Student: A tryptophan sits alongside two tyrosines and a phenylalanine on a helical face of our target, a GTP-binding protein from unclassified Chloroflexota.

The target sequence is MLRNIKVIVAGEKTVGKTSLVEQYTLGKFSGQYSHSLGLNVTTHIAMAANRPVKLELWDIAGEYFERTEFYRNALACMLVYDVTKEKTLQQLAVWLNVCRRTIPSAQIVVVGNKIDLGYRFNTSWGPYFAKYANAPHFTASASTGENVDLIFSELAKSALAARENSGPAKSE

The starting minibinder is MSDRRMSAEEVRRRYREAGRRLGFDESQVAMAEEWIETLDESYLSTLDTLIALLRFVKHLGEEEAKQ

Predicted complex (target, then binder):
Amino acid sequence: MLRNIKVIVAGEKTVGKTSLVEQYTLGKFSGQYSHSLGLNVTTHIAMAANRPVKLELWDIAGEYFERTEFYRNALACMLVYDVTKEKTLQQLAVWLNVCRRTIPSAQIVVVGNKIDLGYRFNTSWGPYFAKYANAPHFTASASTGENVDLIFSELAKSALAARENSGPAKSE
Amino acid sequence: MSDRRMSAEEVRRRYREAGRRLGFDESQVAMAEEWIETLDESYLSTLDTLIALLRFVKHLGEEEAKQ
């Protein structure tokens, strides 16, 4: 059984990705690590289809998106945008590019946060980005809790699936 | 140490050049150029990031054309 699975939490700092993690960990086991500028690492238990998984969440600040050492050995990425700010979705294309270059086998989950405030741009573009990333798409609200548990359950499942695929497999 | 600060005009020039070299049409380049004006300059310091933006713009156009 996997002990710690490293997961990248990516997106502009204003999208509320830290708030998503804090909302998920409310009333649950959590750990917090002090860190250097631009990176916050915490650990939390999530459930992947009734299996407990210890997720190590690496929350990378936007200006450090190309720090490739932050990505090493990650099995999944949560790419977070703000449904009220089109530019935060645009920025995810850059984050996705770095993920694909540095951790090509990692699983991607795309999250549109702040759904409680309502979309302020084309509602199809998030789903189109997720299709482009070959990833599931969710909307959520860190402030209300909407879909937060679901997203971390899916992230844990994706991380476990990536673990099973990360060993040597037939390459052809 | 990489230099991550180019002027906005130099970023746009390199972006248009990359778009032409990679075969993107002028409307795709124009849309992504609008995005460049709204993004934090730290995202726009490398050619790889500009290409990533162009590819997503192309994908958006393809998906919208299916409507």

Tutor: That tryptophan is the target's W125, and the site extends from there across a neighbouring helix to loops carrying F65 and several glutamates. Every structure and outcome here is computed, with no binding measurements behind it.

Student: The binder's loop residue Y43 packs on the target's F65, Q91, V94 and W95, and T49 in helix 3 touches F65 and V94. Is Y43→R + T49→E predicted to lose affinity?

Tutor: Yes, a great deal, and no reliable pose emerges. Burying charges against this largely nonpolar patch is probably costly, though the two edits can't be separated here.

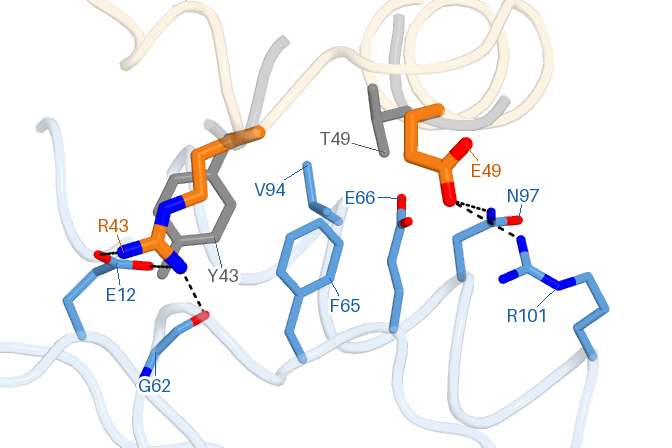
Y43→R + T49→E near the target's F65, E66 and V94, with old side chains gray, new ones orange and target residues blue. The close-ups each come from a single predicted structure, whose polar contacts are dashed; the text counts only contacts that most of the models share.

Student: In helix 3, D48 forms a salt bridge with the target's R101, and L53 rests on its V94. Is D48→E + L53→K a gain-of-affinity change?

Tutor: No, predicted affinity falls and the pose becomes uncertain. Glutamate keeps the charge but adds length, while lysine puts charge where leucine met valine. Either could be responsible.

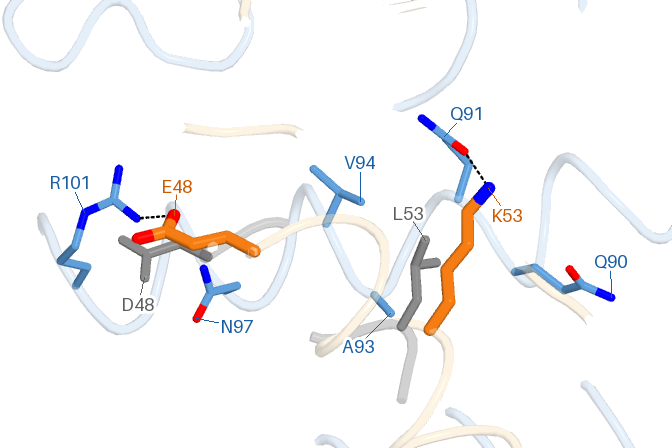
D48→E + L53→K near the target's V94, N97 and R101.

Student: The binder's R4, in a loop, has no lasting target contact. What's R4→P likely to do to binding?

Tutor: Likely nothing. Proline also stays clear of the target, and the starting design remains the current lead.

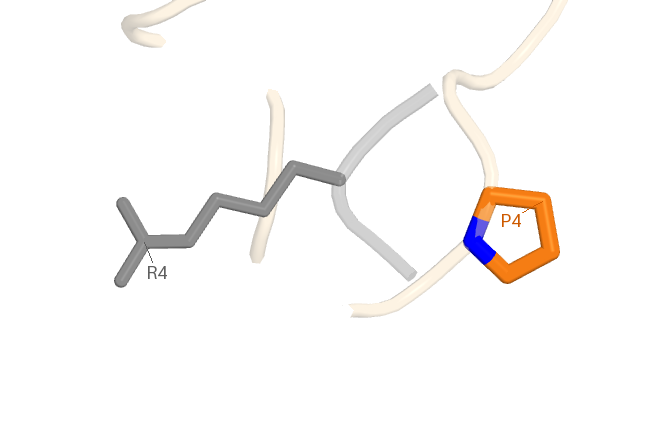
R4→P, with the old binder laid onto the new pose and no target residue close enough to draw.

Student: Helix 3 holds the target's R101 through D48 and hydrogen-bonds to its W125 through E64. Does D48→G + E64→I leave binding intact?

Tutor: No, it impairs predicted binding and leaves the placement unclear. Neither replacement can make those polar contacts, and glycine may also loosen the helix.

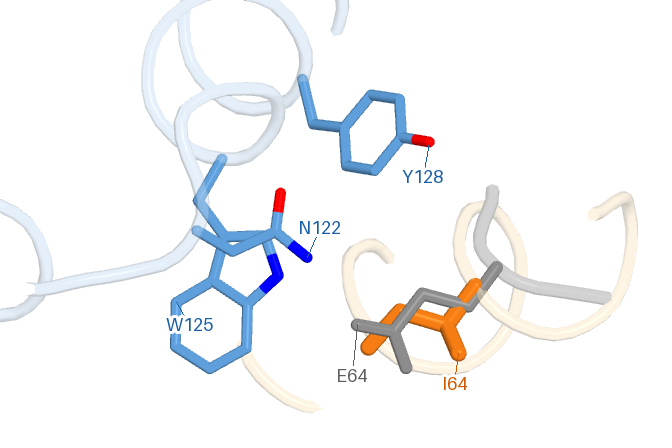
E64→I near the target's N122, W125 and Y128.

Student: The binder's loop residue S42 only grazes the target's E63 and F65. What is the net effect of S42→K?

Tutor: A net gain in predicted binding. Lysine forms a salt bridge with the target's E12 and packs on its G62, so a long, positive side chain seems to suit these acidic loops. This becomes the current lead.

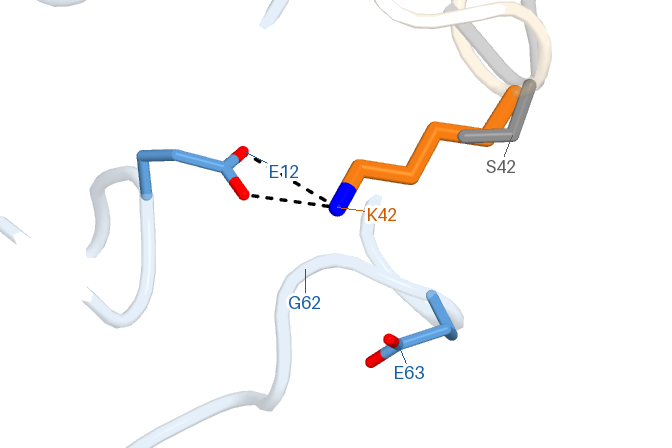
S42→K near the target's E12, G62 and E63.

Student: F56, in helix 3, nestles among the target's L89, A93, F129 and Y132. Does the F56→M variant lose affinity?

Tutor: Yes, the predicted loss is large, with no dependable pose. Methionine is hydrophobic too, but probably can't fill the pocket as a flat, rigid ring does.

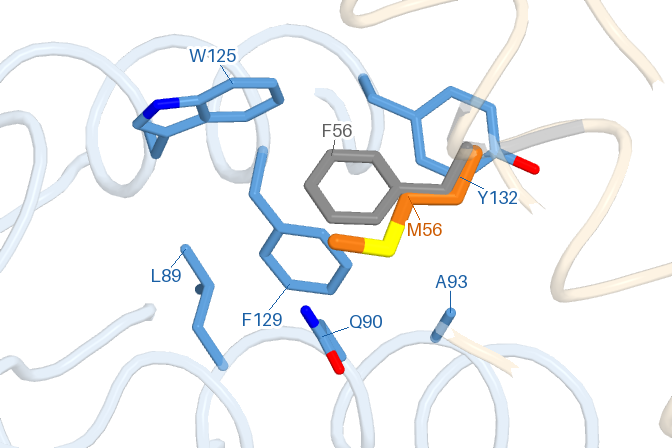
F56→M near the target's L89, A93, F129 and Y132.

Student: In the current lead, Y43 keeps its packing and hydrogen-bonds to the target's E12 and W95. Is Y43→R alone a gain-of-affinity edit?

Tutor: No, it sharply reduces predicted affinity, and the pose is unresolved. Even with glutamates nearby, positive charge apparently can't replace the ring's packing and the hydroxyl's hydrogen bonding.

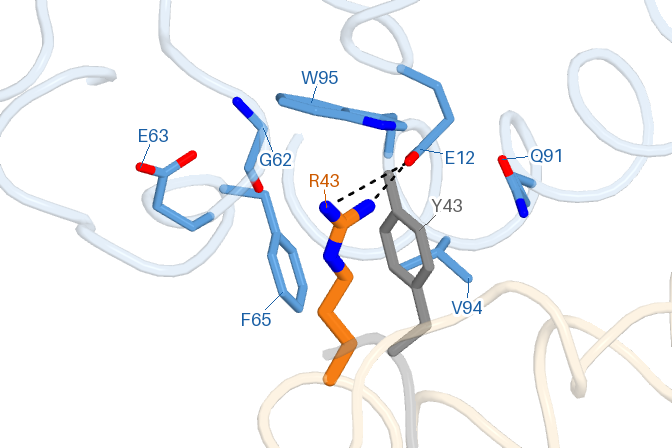
Y43→R near the target's E12, F65, V94 and W95.

Student: W35, in helix 2, lies against the target's Q90 and W125, while L53 touches its V94. What's W35→F + L53→F likely to do to binding?

Tutor: Likely diminish it greatly, and no convincing complex forms in the prediction. Both positions stay hydrophobic, so shape may matter, with one side chain shrinking and the other growing.

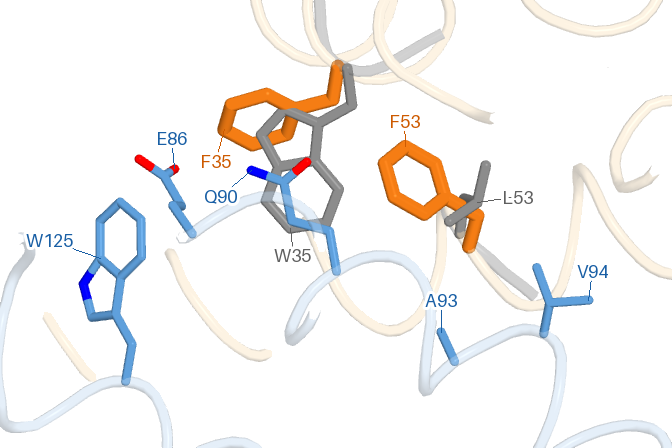
W35→F + L53→F near the target's Q90, V94 and W125.

Student: Take W35 again, on the target's Q90 and W125, along with K42, which pairs with its E12. Does W35→F + K42→G leave binding intact?

Tutor: No, predicted binding suffers badly and the pose is uncertain. Glycine forfeits the salt bridge, and phenylalanine offers less surface than tryptophan. Their shares of the loss are unknown.

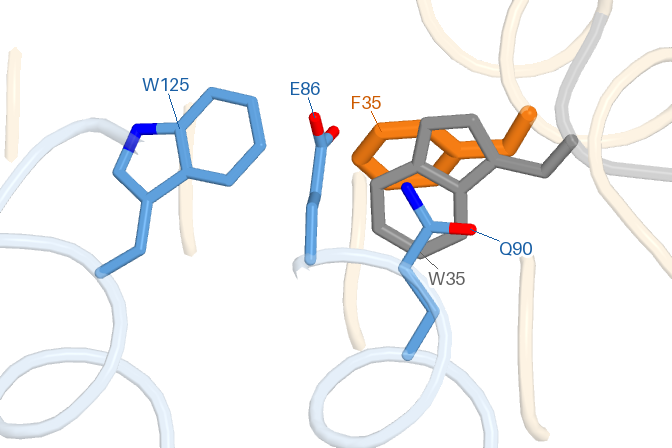
W35→F near the target's E86, Q90 and W125.

Student: The binder's loop residue L39 packs on the target's Q91, and D48 pairs with its R101. What is the net effect of L39→G + D48→L?

Tutor: A large net loss in predicted binding, without a trustworthy pose. Removing a packing side chain and a charge partner could each contribute. D48 has only changed alongside other residues, so its own importance is unsettled.

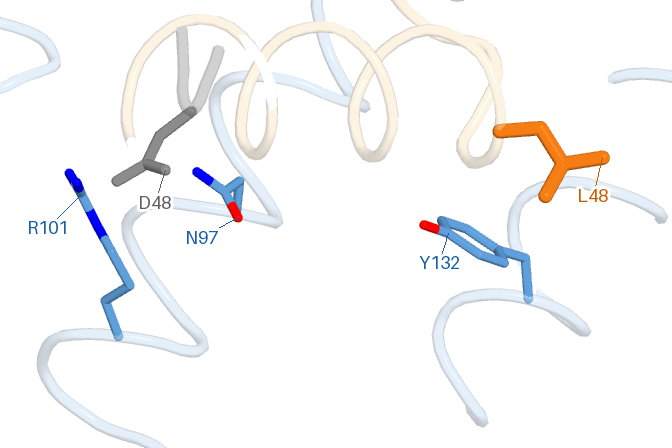
D48→L near the target's N97, R101 and Y132, with the variant laid onto the earlier design's pose.

Student: T38, in helix 2, makes a backbone hydrogen bond to the target's K87, and T49 touches its V94. Does T38→Q + T49→K lose affinity?

Tutor: No, it gains a great deal of predicted affinity. Q38 hydrogen-bonds to the target's Q90. K49 lies along the target's F65 and V94 and forms a salt bridge with its E66. Lysine plausibly suits a spot that is nonpolar along the way and acidic at the end, which might also disfavor the earlier glutamate. The binder's W35 gains a hydrogen bond to the target's E86 too. The edits share the credit, and both join K42 in the current lead.

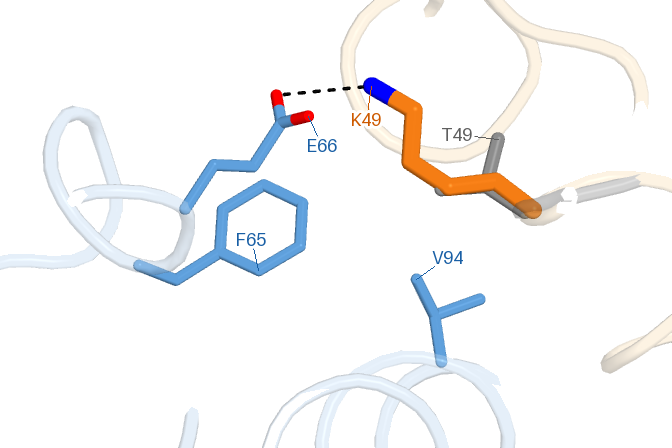
T49→K near the target's F65, E66 and V94.

Student: L60, in helix 3, packs on the target's W125 and Y128. Is L60→Q a gain-of-affinity edit?

Tutor: No, predicted affinity drops steeply and the binder has no clear placement. A polar amide is probably a poor substitute for leucine against these rings.

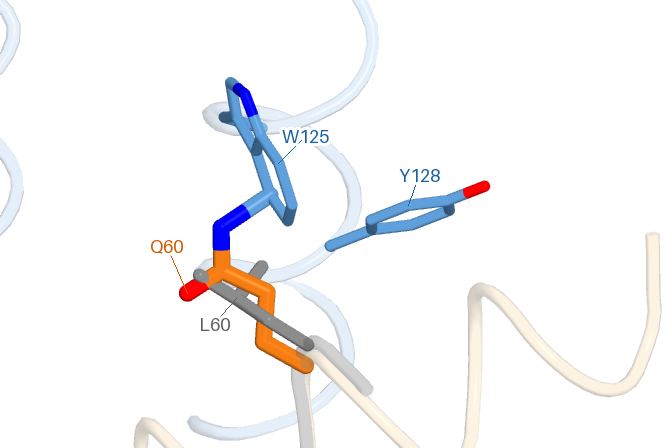
L60→Q near the target's W125 and Y128.

Student: Its neighbour H59 packs on the target's Y128 and Y132 and hydrogen-bonds to the backbone of Y128. What's H59→F likely to do to binding?

Tutor: Likely nothing. Phenylalanine loses the hydrogen bond but keeps both tyrosine contacts and reaches the target's K131, so packing may compensate. The current lead retains histidine.

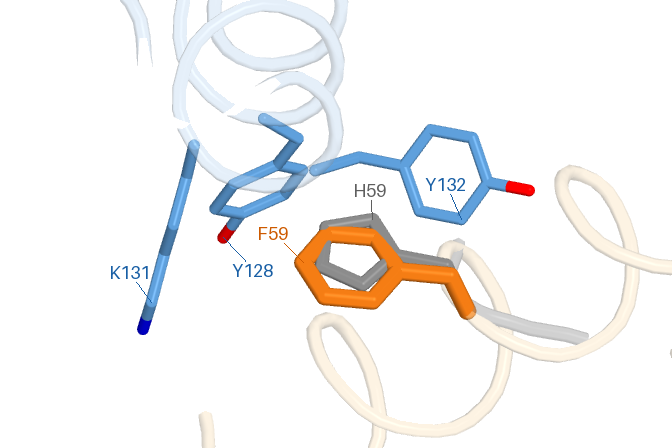
H59→F near the target's Y128, K131 and Y132.

Student: W35 now hydrogen-bonds to the target's E86 and packs on its Q90, and H59 sits on those tyrosines. Does W35→Q + H59→F leave binding intact?

Tutor: No, it severely impairs predicted binding, although Q35 hydrogen-bonds to both E86 and Q90. Elsewhere, the binder's M31 loses contact with the target's W125, and Q38 loses its bond to Q90. Since H59→F alone is neutral, W35→Q is the likely cause, suggesting that hydrogen bonds can't replace tryptophan's bulk.

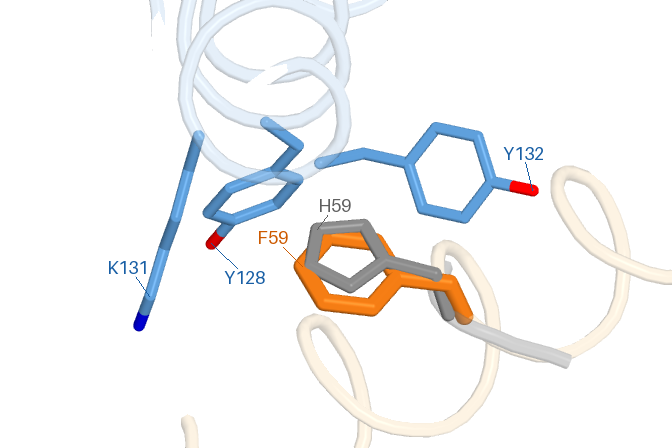
H59→F beside the target's Y128, K131 and Y132.

Student: R55, in helix 3, just brushes the target's Y132. What is the net effect of R55→K?

Tutor: A net loss in predicted binding. Lysine keeps the charge and even packs on Y132, so the contacts don't explain this one.

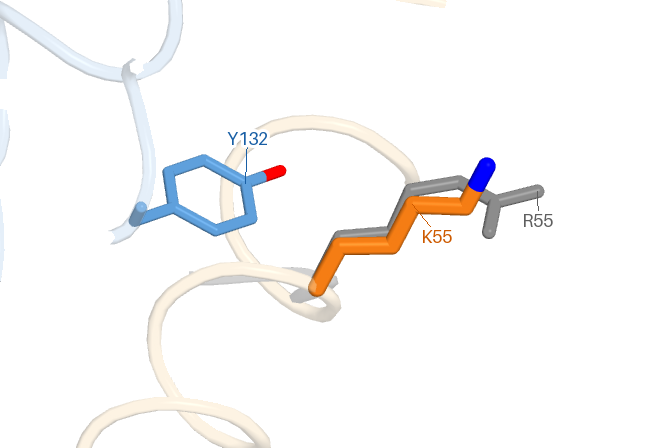
R55→K near the target's Y132.

Student: L53 now packs on the target's Q90, with H59 still on its Y128 and Y132. Does L53→F + H59→F lose affinity?

Tutor: Yes, predicted affinity is lost. F59 packs as it does alone, but F53 only skims the target's Q90, A93 and V94. That points to L53→F, perhaps because the ring fits less well than a branched chain.

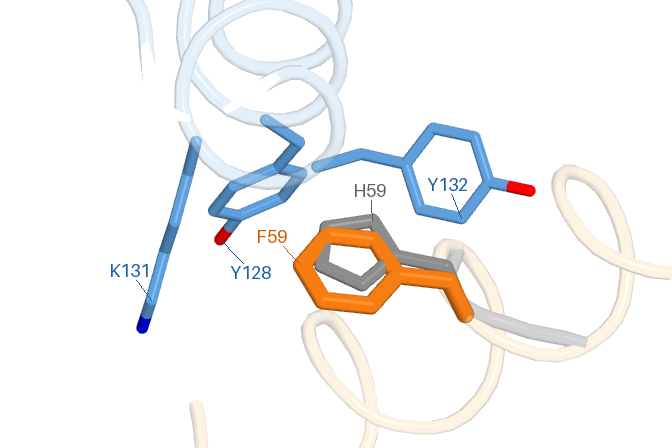
H59→F with the target's Y128, K131 and Y132.

Student: F56 still sits among the target's L89, A93, F129 and Y132. Is F56→Y a gain-of-affinity edit?

Tutor: No, it greatly reduces predicted affinity, and no reliable pose remains. The hydroxyl may crowd the pocket or lack a partner there. Together with methionine's result, this suggests a need for both ring shape and nonpolar character.

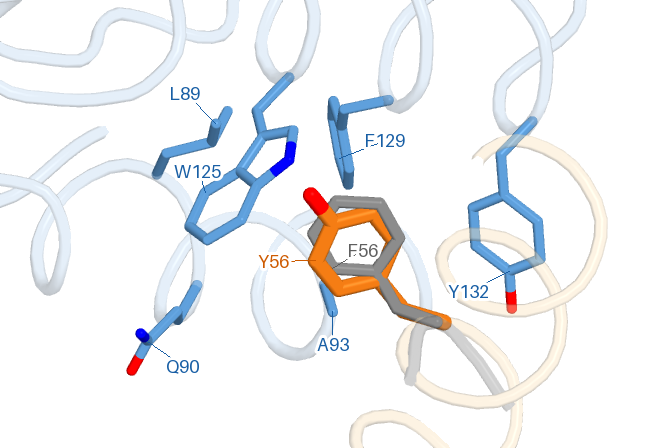
F56→Y near the target's L89, A93, F129 and Y132.

Student: Which design comes out best overall?

Tutor: The one carrying T38→Q + S42→K + T49→K. It is predicted to bind far better than the start, with a confidently modelled interface.

Its sequence is MSDRRMSAEEVRRRYREAGRRLGFDESQVAMAEEWIEQLDEKYLSTLDKLIALLRFVKHLGEEEAKQ

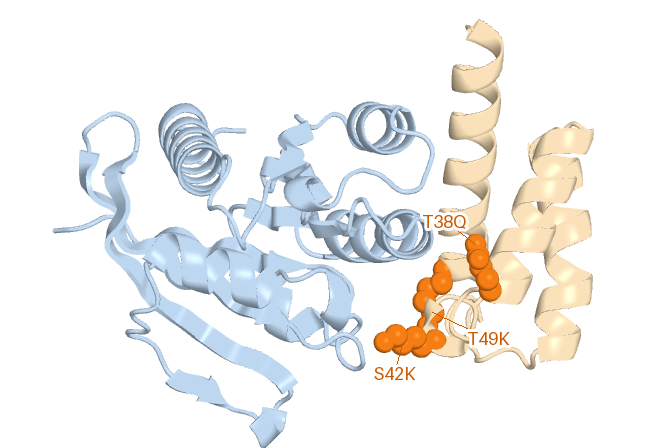
The final complex, with the target pale blue, the binder pale orange and the side chains that differ from the start as orange spheres.

Student: So what does this target want from a binder?

Tutor: The predictions favor a well-fitted hydrophobic core: binder F56 in the pocket by the target's A93 and F129, L60 on its W125 and Y128, and Y43 across its F65 and V94. Paired edits also support a bulky W35 and a branched L53 near the target's Q90.

At the edge, they favor long, positive side chains, with binder K42 and K49 reaching the target's E12 and E66, and a hydrogen-bonding Q38 facing its Q90. The evidence for K49 and Q38 is joint. Binder position 59 accepts histidine or phenylalanine, position 55 prefers arginine to lysine, and keeping D48 opposite the target's R101 is prudent.

They disfavor putting charges or amides in place of the core residues, and even similar-looking swaps at F56.